A phenylalanine on a surface loop marks this site on an archaeal mRNA interferase, where it lies among other nonpolar residues and several charged ones. The binder is a nanobody, numbered sequentially along its chain. All structures and outcomes here are computed, and none has been confirmed by experiment.

Target sequence: MPTKYLKNIKPGEIWIVELSIKINNTVGHETKKTRPCLVIANSPVAKMITEIPLQSNLDTSNLPYTHLIKKSQKNKLKHDSIAVIFQMRSLDRKRFRNFLGVINDKDLIKIKTLLKDFLNL

Starting nanobody: QVQLQESGGGLVQPGGSLRLSCAASGFTFNTLMMSWVRQAPGEGREWVSSIFDETGRIFYAKSVKGRFTIARDNVKNTLYLLMDSLKSDDTAVYYCAKLHEYDGELVFSWGQGTQVTVSS

Predicted complex (target, then binder):
């Protein structure tokens, strides 16, 4: 079920994404980390997706350019999560493992407003 | 792994000034920003100011903008908060915090705090 069944990844979707491999001090021992991420843009020609990581264990939600997203049936987050807007990045679409859910419009509007301000747009 | 130590707190009259220092030591990977956060008695932690590590971009909470100045000295690994025009509302324990990445997650390292008391 290779690329033919990959869902067209759209802005506003939340996906489970494979992030950088963390290598502990043991040589050759690697682990894969996954995290829910909000899709901001899809660049099909480059096969890159711009995303904002969501993190549930950050010890403050009042940092600049962060936004609290409460878990819901629509977004299917396991925990209330913080969108870390200042860590927005583009990743190879192959890192996007599975669809999780969709952010609500209120949260998406707020995140886009913060992102415009962060980028001076 | 990282150690943060605040100093420079004290008692000051309204309208006065104070400079806080935060000495950083130890190693971290992927430092993202340093922040000042304060906590008044019986209240939650309130973000005050941040400086992003790589770009040097600076941000202030609305309650302190124009009165407080964050600065850093990379040679001494020291973060500063210059506080001017102090008000009683600024009374709190002030913490230095370092946001860094550990094991793919964002993590704060916190200092012990320094008390600032503004009283007439």
């Amino acid at each position: 079920m290779p690329t033919k069944y990959l869902k067209n990844i759209k802005p506003g979707e939340i996906w489970i994404v494979e992030l950088s491999i963390k290598i502990n001090n043991t040589v050759g021992h690697e682990t894969k980390k996954t995290r829910p991420c909000l899709v901001i843009a899809n660049s099909p020609v480059a096969k890159m997706i711009t995303e904002i990581p969501l993190q549930s264990n950050l010890d403050t939600s009042n940092l600049p350019y962060t936004h609290l997203i409460k878990k819901s049936q629509k977004n299917k987050l396991k925990h209330d999560s913080i969108a870390v807007i200042f860590q927005m990045r583009s990743l190879d679409r192959k890192r996007f493992r599975n669809f999780l859910g969709v952010i609500n419009d209120k949260d998406l509007i707020k995140i886009k407003t913060l992102l415009k301000d962060f980028l001076n747009l | 792994q990282v150690q943060l130590q605040e100093s420079g707190g004290g008692l000051v009259q309204p309208g006065g000034s104070l400079r806080l220092s935060c000495a950083a030591s130890g190693f971290t990977f992927n430092t993202l920003m340093m922040s000042w956060v304060r906590q008044a008695p019986g209240e939650g932690r309130e973000w005050v100011s941040s400086i992003f590590d790589e770009t040097g971009r600076i941000f202030y909470a609305k309650s302190v903008k124009g009165r407080f100045t964050i600065a850093r000295d990379n040679v001494k690994n020291t973060l500063y908060l210059l506080m001017d025009s102090l008000k009683s509302d600024d009374t709190a324990v002030y913490y230095c915090a370092k946001l860094h990445e550990y094991d793919g997650e964002l993590v704060f390292s916190w200092g012990q705090g320094t008390q600032v008391t503004v009283s007439s």

At the start, the binder's Phe52 and Leu99 rest on that phenylalanine, Phe86, while its Met33, Trp47 and Phe59 cover the target's Asn62 to Tyr65. CDR3 also reaches the target's Lys33, Arg35 and Gln55. Each round mutates the current lead, initially this nanobody, and is compared with it.

Round 1 changes Ser35 to Trp, Phe59 to Tyr and Gly104 to Glu. Ser35 has no lasting contact, Phe59 lies on target Pro64 and Tyr65, and the Gly104 backbone hydrogen-bonds to target Arg35. Predicted affinity is far lower. No reliable pose emerges, so contacts cannot show which mutation is responsible.

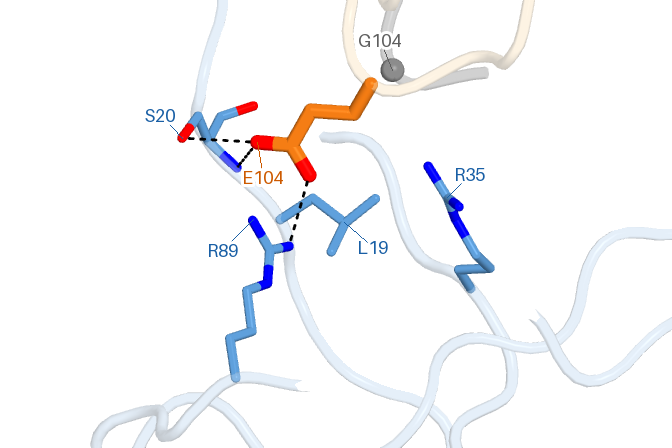
Gly104 to Glu near target Leu19, Arg35 and Arg89, with the old residue gray, the new one orange and the target's residues blue. These views use one predicted model apiece and draw its polar contacts as dashes; the description keeps to bonds found in a majority of the models.

Round 2 pairs Met33 to Ser with Glu105 to Asn. Met33 sits against target Leu63 and Pro64, and Glu105 forms a salt bridge with target Arg35. The variant is predicted to bind worse. Its placement is uncertain, though a small polar serine would plausibly cover the nonpolar patch poorly.

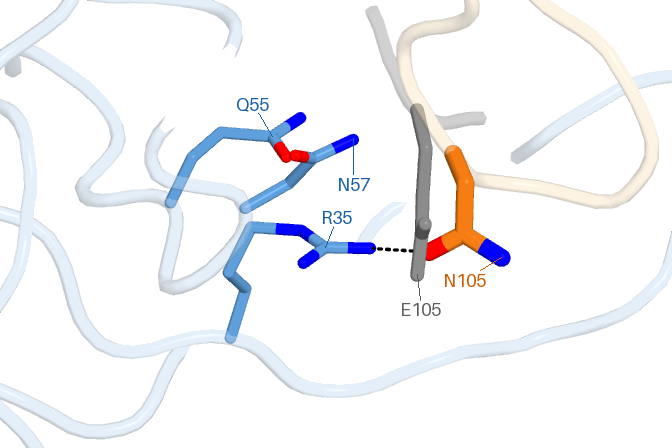
Glu105 to Asn beside target Arg35, Gln55 and Asn57.

Round 3 tries Arg57 to His and Asp103 to Trp. Arg57 leans on target Phe118 and hydrogen-bonds to its backbone, while Asp103 pairs with target Lys33. Predicted affinity is lower. The nanobody shifts, His57 has no steady partner, and Trp103 lies against Lys33. The bulky indole may force the shift, but neither mutation is tested alone.

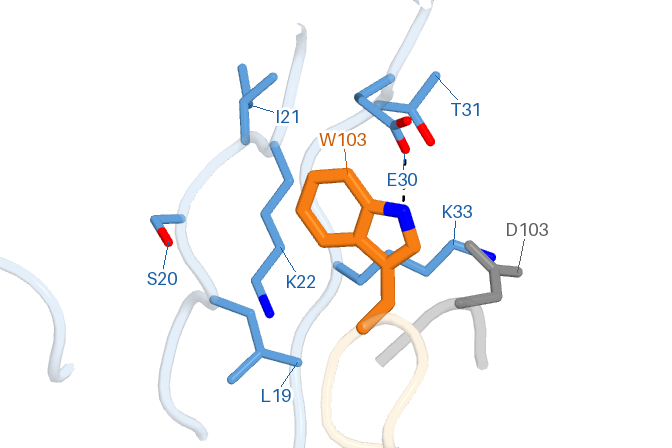
Asp103 to Trp among target Ile21, Lys22 and Lys33.

Round 4 combines Leu99 to Arg, Glu101 to Phe and Gly104 to Thr in CDR3. Leu99 touches target Phe86, Glu101 has no regular partner, and Gly104 bonds to target Arg35. This design is predicted to bind far worse. It cannot be placed with confidence; burying a charge beside Phe86 is one possible cause.

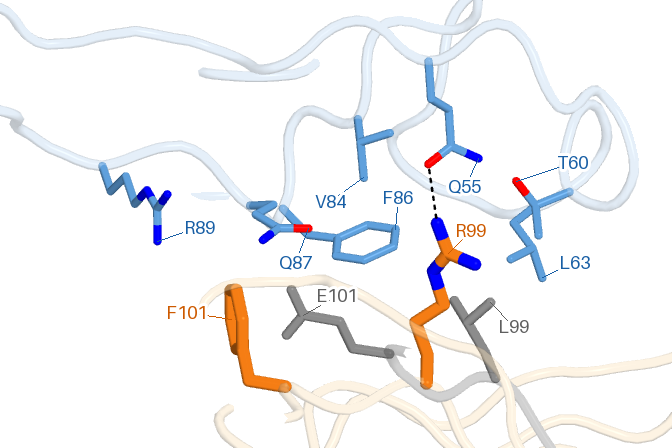
Leu99 to Arg and Glu101 to Phe near target Leu63, Phe86 and Gln87.

Round 5 makes Tyr102 to Phe, at a position without steady contact, and Glu105 to Val, at the salt bridge to target Arg35. Predicted affinity is about the same, and the current lead stays. Phe102 remains free, and Val105 only grazes target Arg35 and Gln55, suggesting that the bridge is dispensable here.

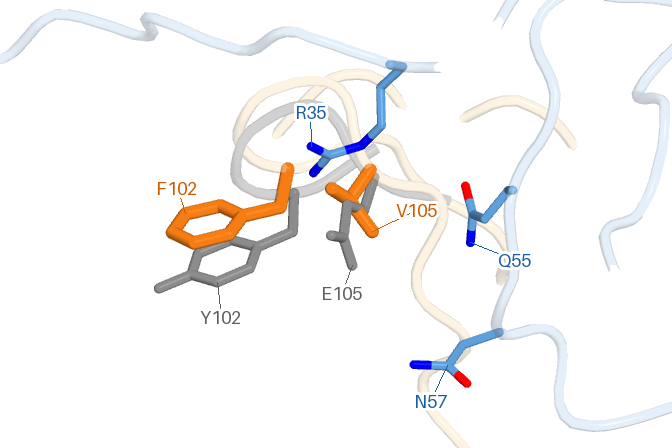
Glu105 to Val and Tyr102 to Phe, with target Arg35, Gln55 and Asn57.

Round 6 brings Arg57 to Tyr and Phe108 to Val. Arg57 holds target Phe118, and Phe108 covers target Leu58, Thr60 and Leu63. With little change in predicted affinity, neither is kept. Tyr57 loses contact, and Val108 meets target Asp59 and Thr60. New CDR3 hydrogen bonds to target Asn24 and Asn57 may offset the losses, which include the Lys33 salt bridge.

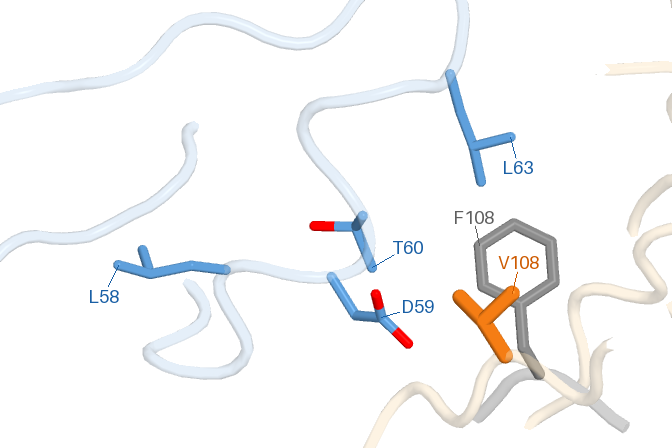
Phe108 to Val beside target Leu58, Asp59, Thr60 and Leu63.

Round 7 tests Leu32 to Val and Asp103 to Leu. Leu32 brushes target Phe86 and Gln87, and Asp103 pairs with target Lys33. The variant is predicted to bind about as well and is set aside. Val32 loses contact and Leu103 hardly reaches Lys33, so this salt bridge also looks expendable.

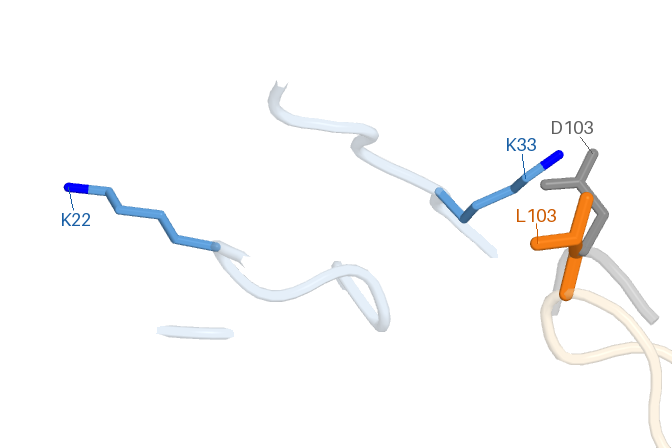
Asp103 to Leu near target Lys22 and Lys33.

Round 8 starts from the same contacts, with Leu32 to Ile and Asp103 to Asn. Predicted affinity is higher, and this becomes the current lead. Ile32 settles onto target Phe86, Asn103 hydrogen-bonds to the backbone of target Asn24, and binder Tyr102 also bonds to Asn24. Closer nonpolar packing, the new bonds or both may account for the gain.

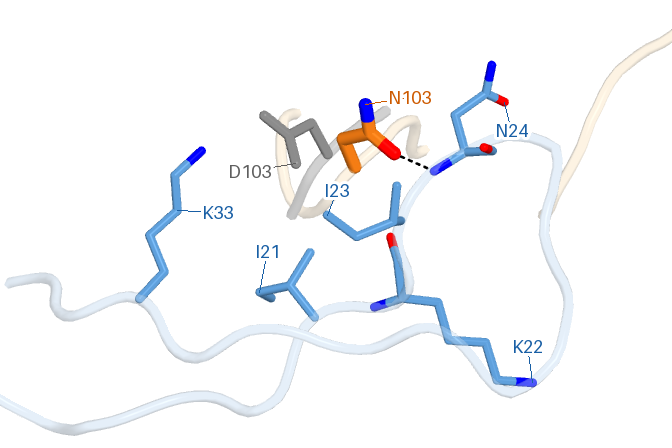
Asp103 to Asn near target Ile21, Asn24 and Lys33.

Round 9 introduces Gly104 to Ile, Val107 to Lys and Phe108 to Leu. Gly104 bonds to target Arg35, Val107 has no steady partner, and Phe108 now lies on target Asp59, Thr60 and Leu63. The design is predicted to bind better, and all three carry forward. Ile104 fits against target Leu19 and Lys33, Lys107 stays free, Leu108 makes only light contact, and the Asn24 bonds disappear. Added nonpolar surface at 104 is a plausible contributor, though it is not isolated.

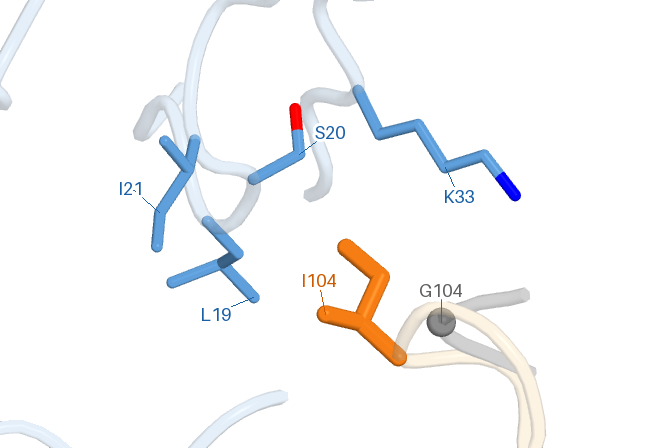
Gly104 to Ile beside target Leu19, Ile21 and Lys33.

Round 10 changes Asn103 to Glu and Leu106 to Ile. The Asn103 backbone now bonds to target Lys33, and Leu106 nestles among target Gln55, Val84 and Gln87. Predicted affinity is lower. Glu103 gains a salt bridge to Lys33 and Ile106 adds neighbours, while binder Ile104 leaves Lys33 and binder Phe59 leaves target Phe118. These mixed changes do not clearly explain the result.

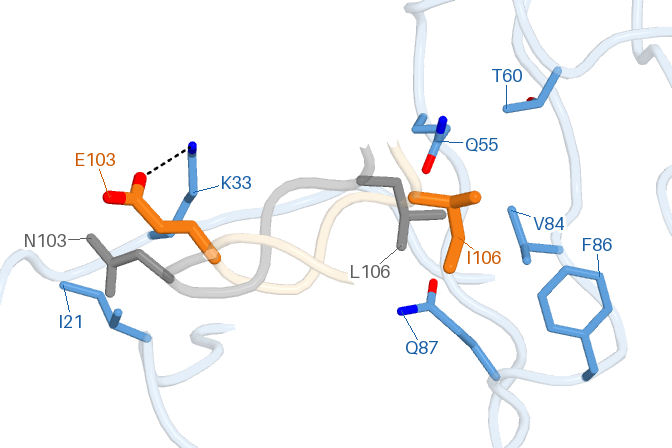
Leu106 to Ile and Asn103 to Glu, with target Lys33, Gln55, Val84 and Gln87.

Round 11 tries Phe29 to Pro and Tyr102 to Glu, where neither old residue steadily touches the target. The pair is predicted to bind better and joins the current lead. Neither new residue makes steady contact, but binder Trp110 gains a hydrogen bond to target Asp59, and the Leu106 backbone gains one to target Asn57. The effect may be indirect, through loop shape.

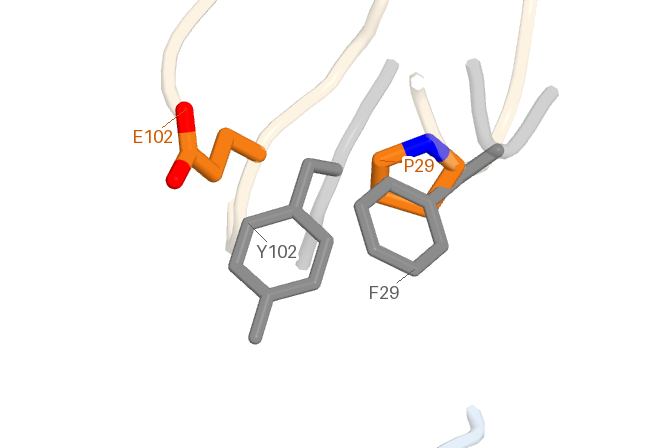
Phe29 to Pro and Tyr102 to Glu, with no target residue near enough to draw.

Round 12 makes Asn103 to Gly and Ile104 to Leu. Asn103 now rests on target Ile21, and Ile104 on target Leu19 and Lys33. Predicted affinity is far lower. Gly103 scarcely contacts the target, Leu104 trades Lys33 for target Arg89 and Leu91, and binder Trp110 lets go of Asp59. A more flexible backbone or altered branching may rearrange the loop.

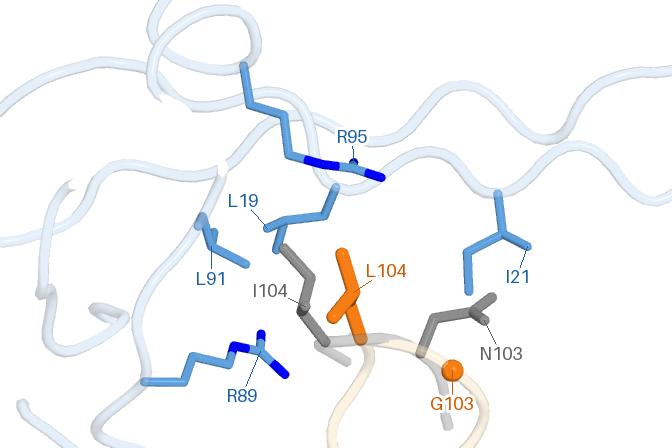
Ile104 to Leu and Asn103 to Gly near target Leu19, Ile21, Arg89 and Leu91, with the old binder laid onto the new pose.

Round 13 combines Ser35 to Trp with Leu108 to Arg. Ser35 skims target Leu63, and Leu108 sits on target Asp59, Thr60 and Leu63. The result is predicted to bind much worse. Trp35 meets Leu63, Arg108 bonds to the backbone of target Leu58, and the pose moves, taking binder Ile32 off Phe86. The larger side chains probably crowd the interface.

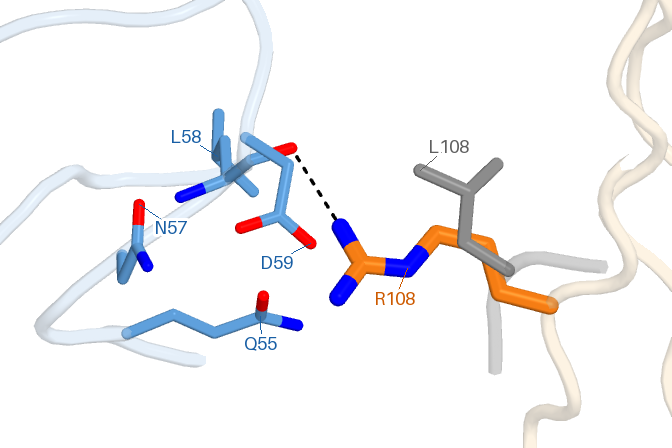
Leu108 to Arg near target Asn57, Leu58 and Asp59, with the old binder superimposed on the new pose.

Round 14 tests Asn103 to Tyr and Glu105 to Tyr, whose old side chains contact target Ile21 and Arg35 respectively. Predicted affinity is lower. Tyr103 hydrogen-bonds to the Ile21 backbone and Tyr105 lies along Arg35, but binder Leu106 loses its bond to target Asn57, and binder Phe59 leaves target Phe118. Accommodating the rings may disturb these other contacts.

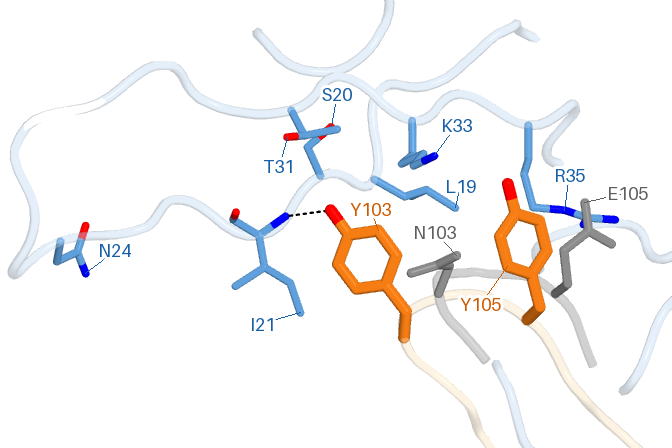
Asn103 to Tyr and Glu105 to Tyr, with target Ile21, Lys33 and Arg35.

Round 15 brings Ile32 to Val, Leu99 to Arg and Leu108 to Arg. Ile32 touches target Phe86, Leu99 spans target Leu63 and Phe86, and Leu108 covers target Asp59, Thr60 and Leu63. This variant is predicted to bind far worse. No dependable pose is found, perhaps because long, charged side chains suit the surface around Leu63 poorly.

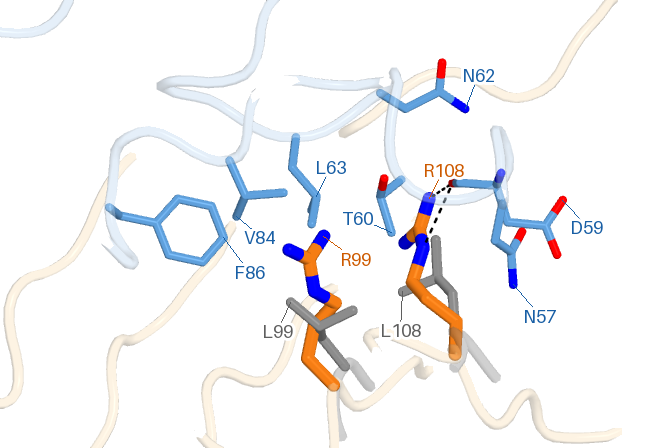
Leu108 to Arg and Leu99 to Arg near target Asp59, Leu63 and Phe86.

The best design is the lead from round 11, carrying Phe29 to Pro, Leu32 to Ile, Tyr102 to Glu, Asp103 to Asn, Gly104 to Ile, Val107 to Lys and Phe108 to Leu. It is predicted to bind far better than the start, with moderate confidence in the modelled interface.

Final nanobody: QVQLQESGGGLVQPGGSLRLSCAASGFTPNTIMMSWVRQAPGEGREWVSSIFDETGRIFYAKSVKGRFTIARDNVKNTLYLLMDSLKSDDTAVYYCAKLHEENIELKLSWGQGTQVTVSS

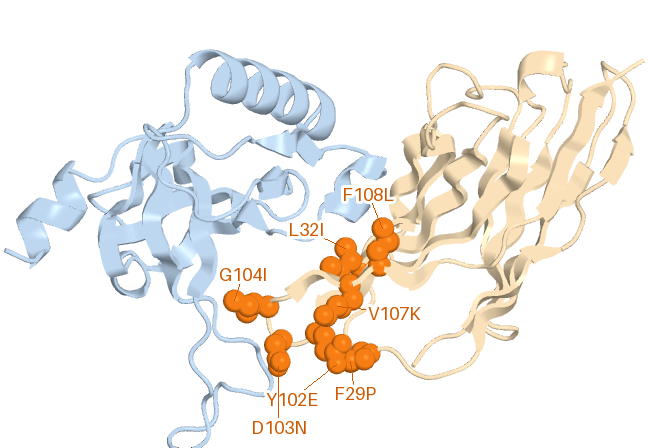
The whole final complex, with the target pale blue, the binder pale orange and side chains that differ from the start as orange spheres.

The predictions favor nonpolar cover over the target's Phe86, Leu63, Pro64 and Phe118, supplied by the binder's Ile32, Met33, Trp47, Phe52, Phe59 and Leu99. In CDR3 they favor isoleucine at 104 against target Leu19 and Lys33, leucine at 106 against target Val84, and a medium nonpolar residue at 108. Binder Arg45 and Trp110 provide polar partners for target Asp59, and a compact, neutral asparagine suits binder position 103. Salt bridges to target Lys33 and Arg35 appear optional, at least in the starting design.

The predictions disfavor designs with arginine at binder position 99 or 108, tryptophan at 35, serine at 33, or a large aromatic at 103. Because mutations always come in groups, each of these preferences is an inference from combinations.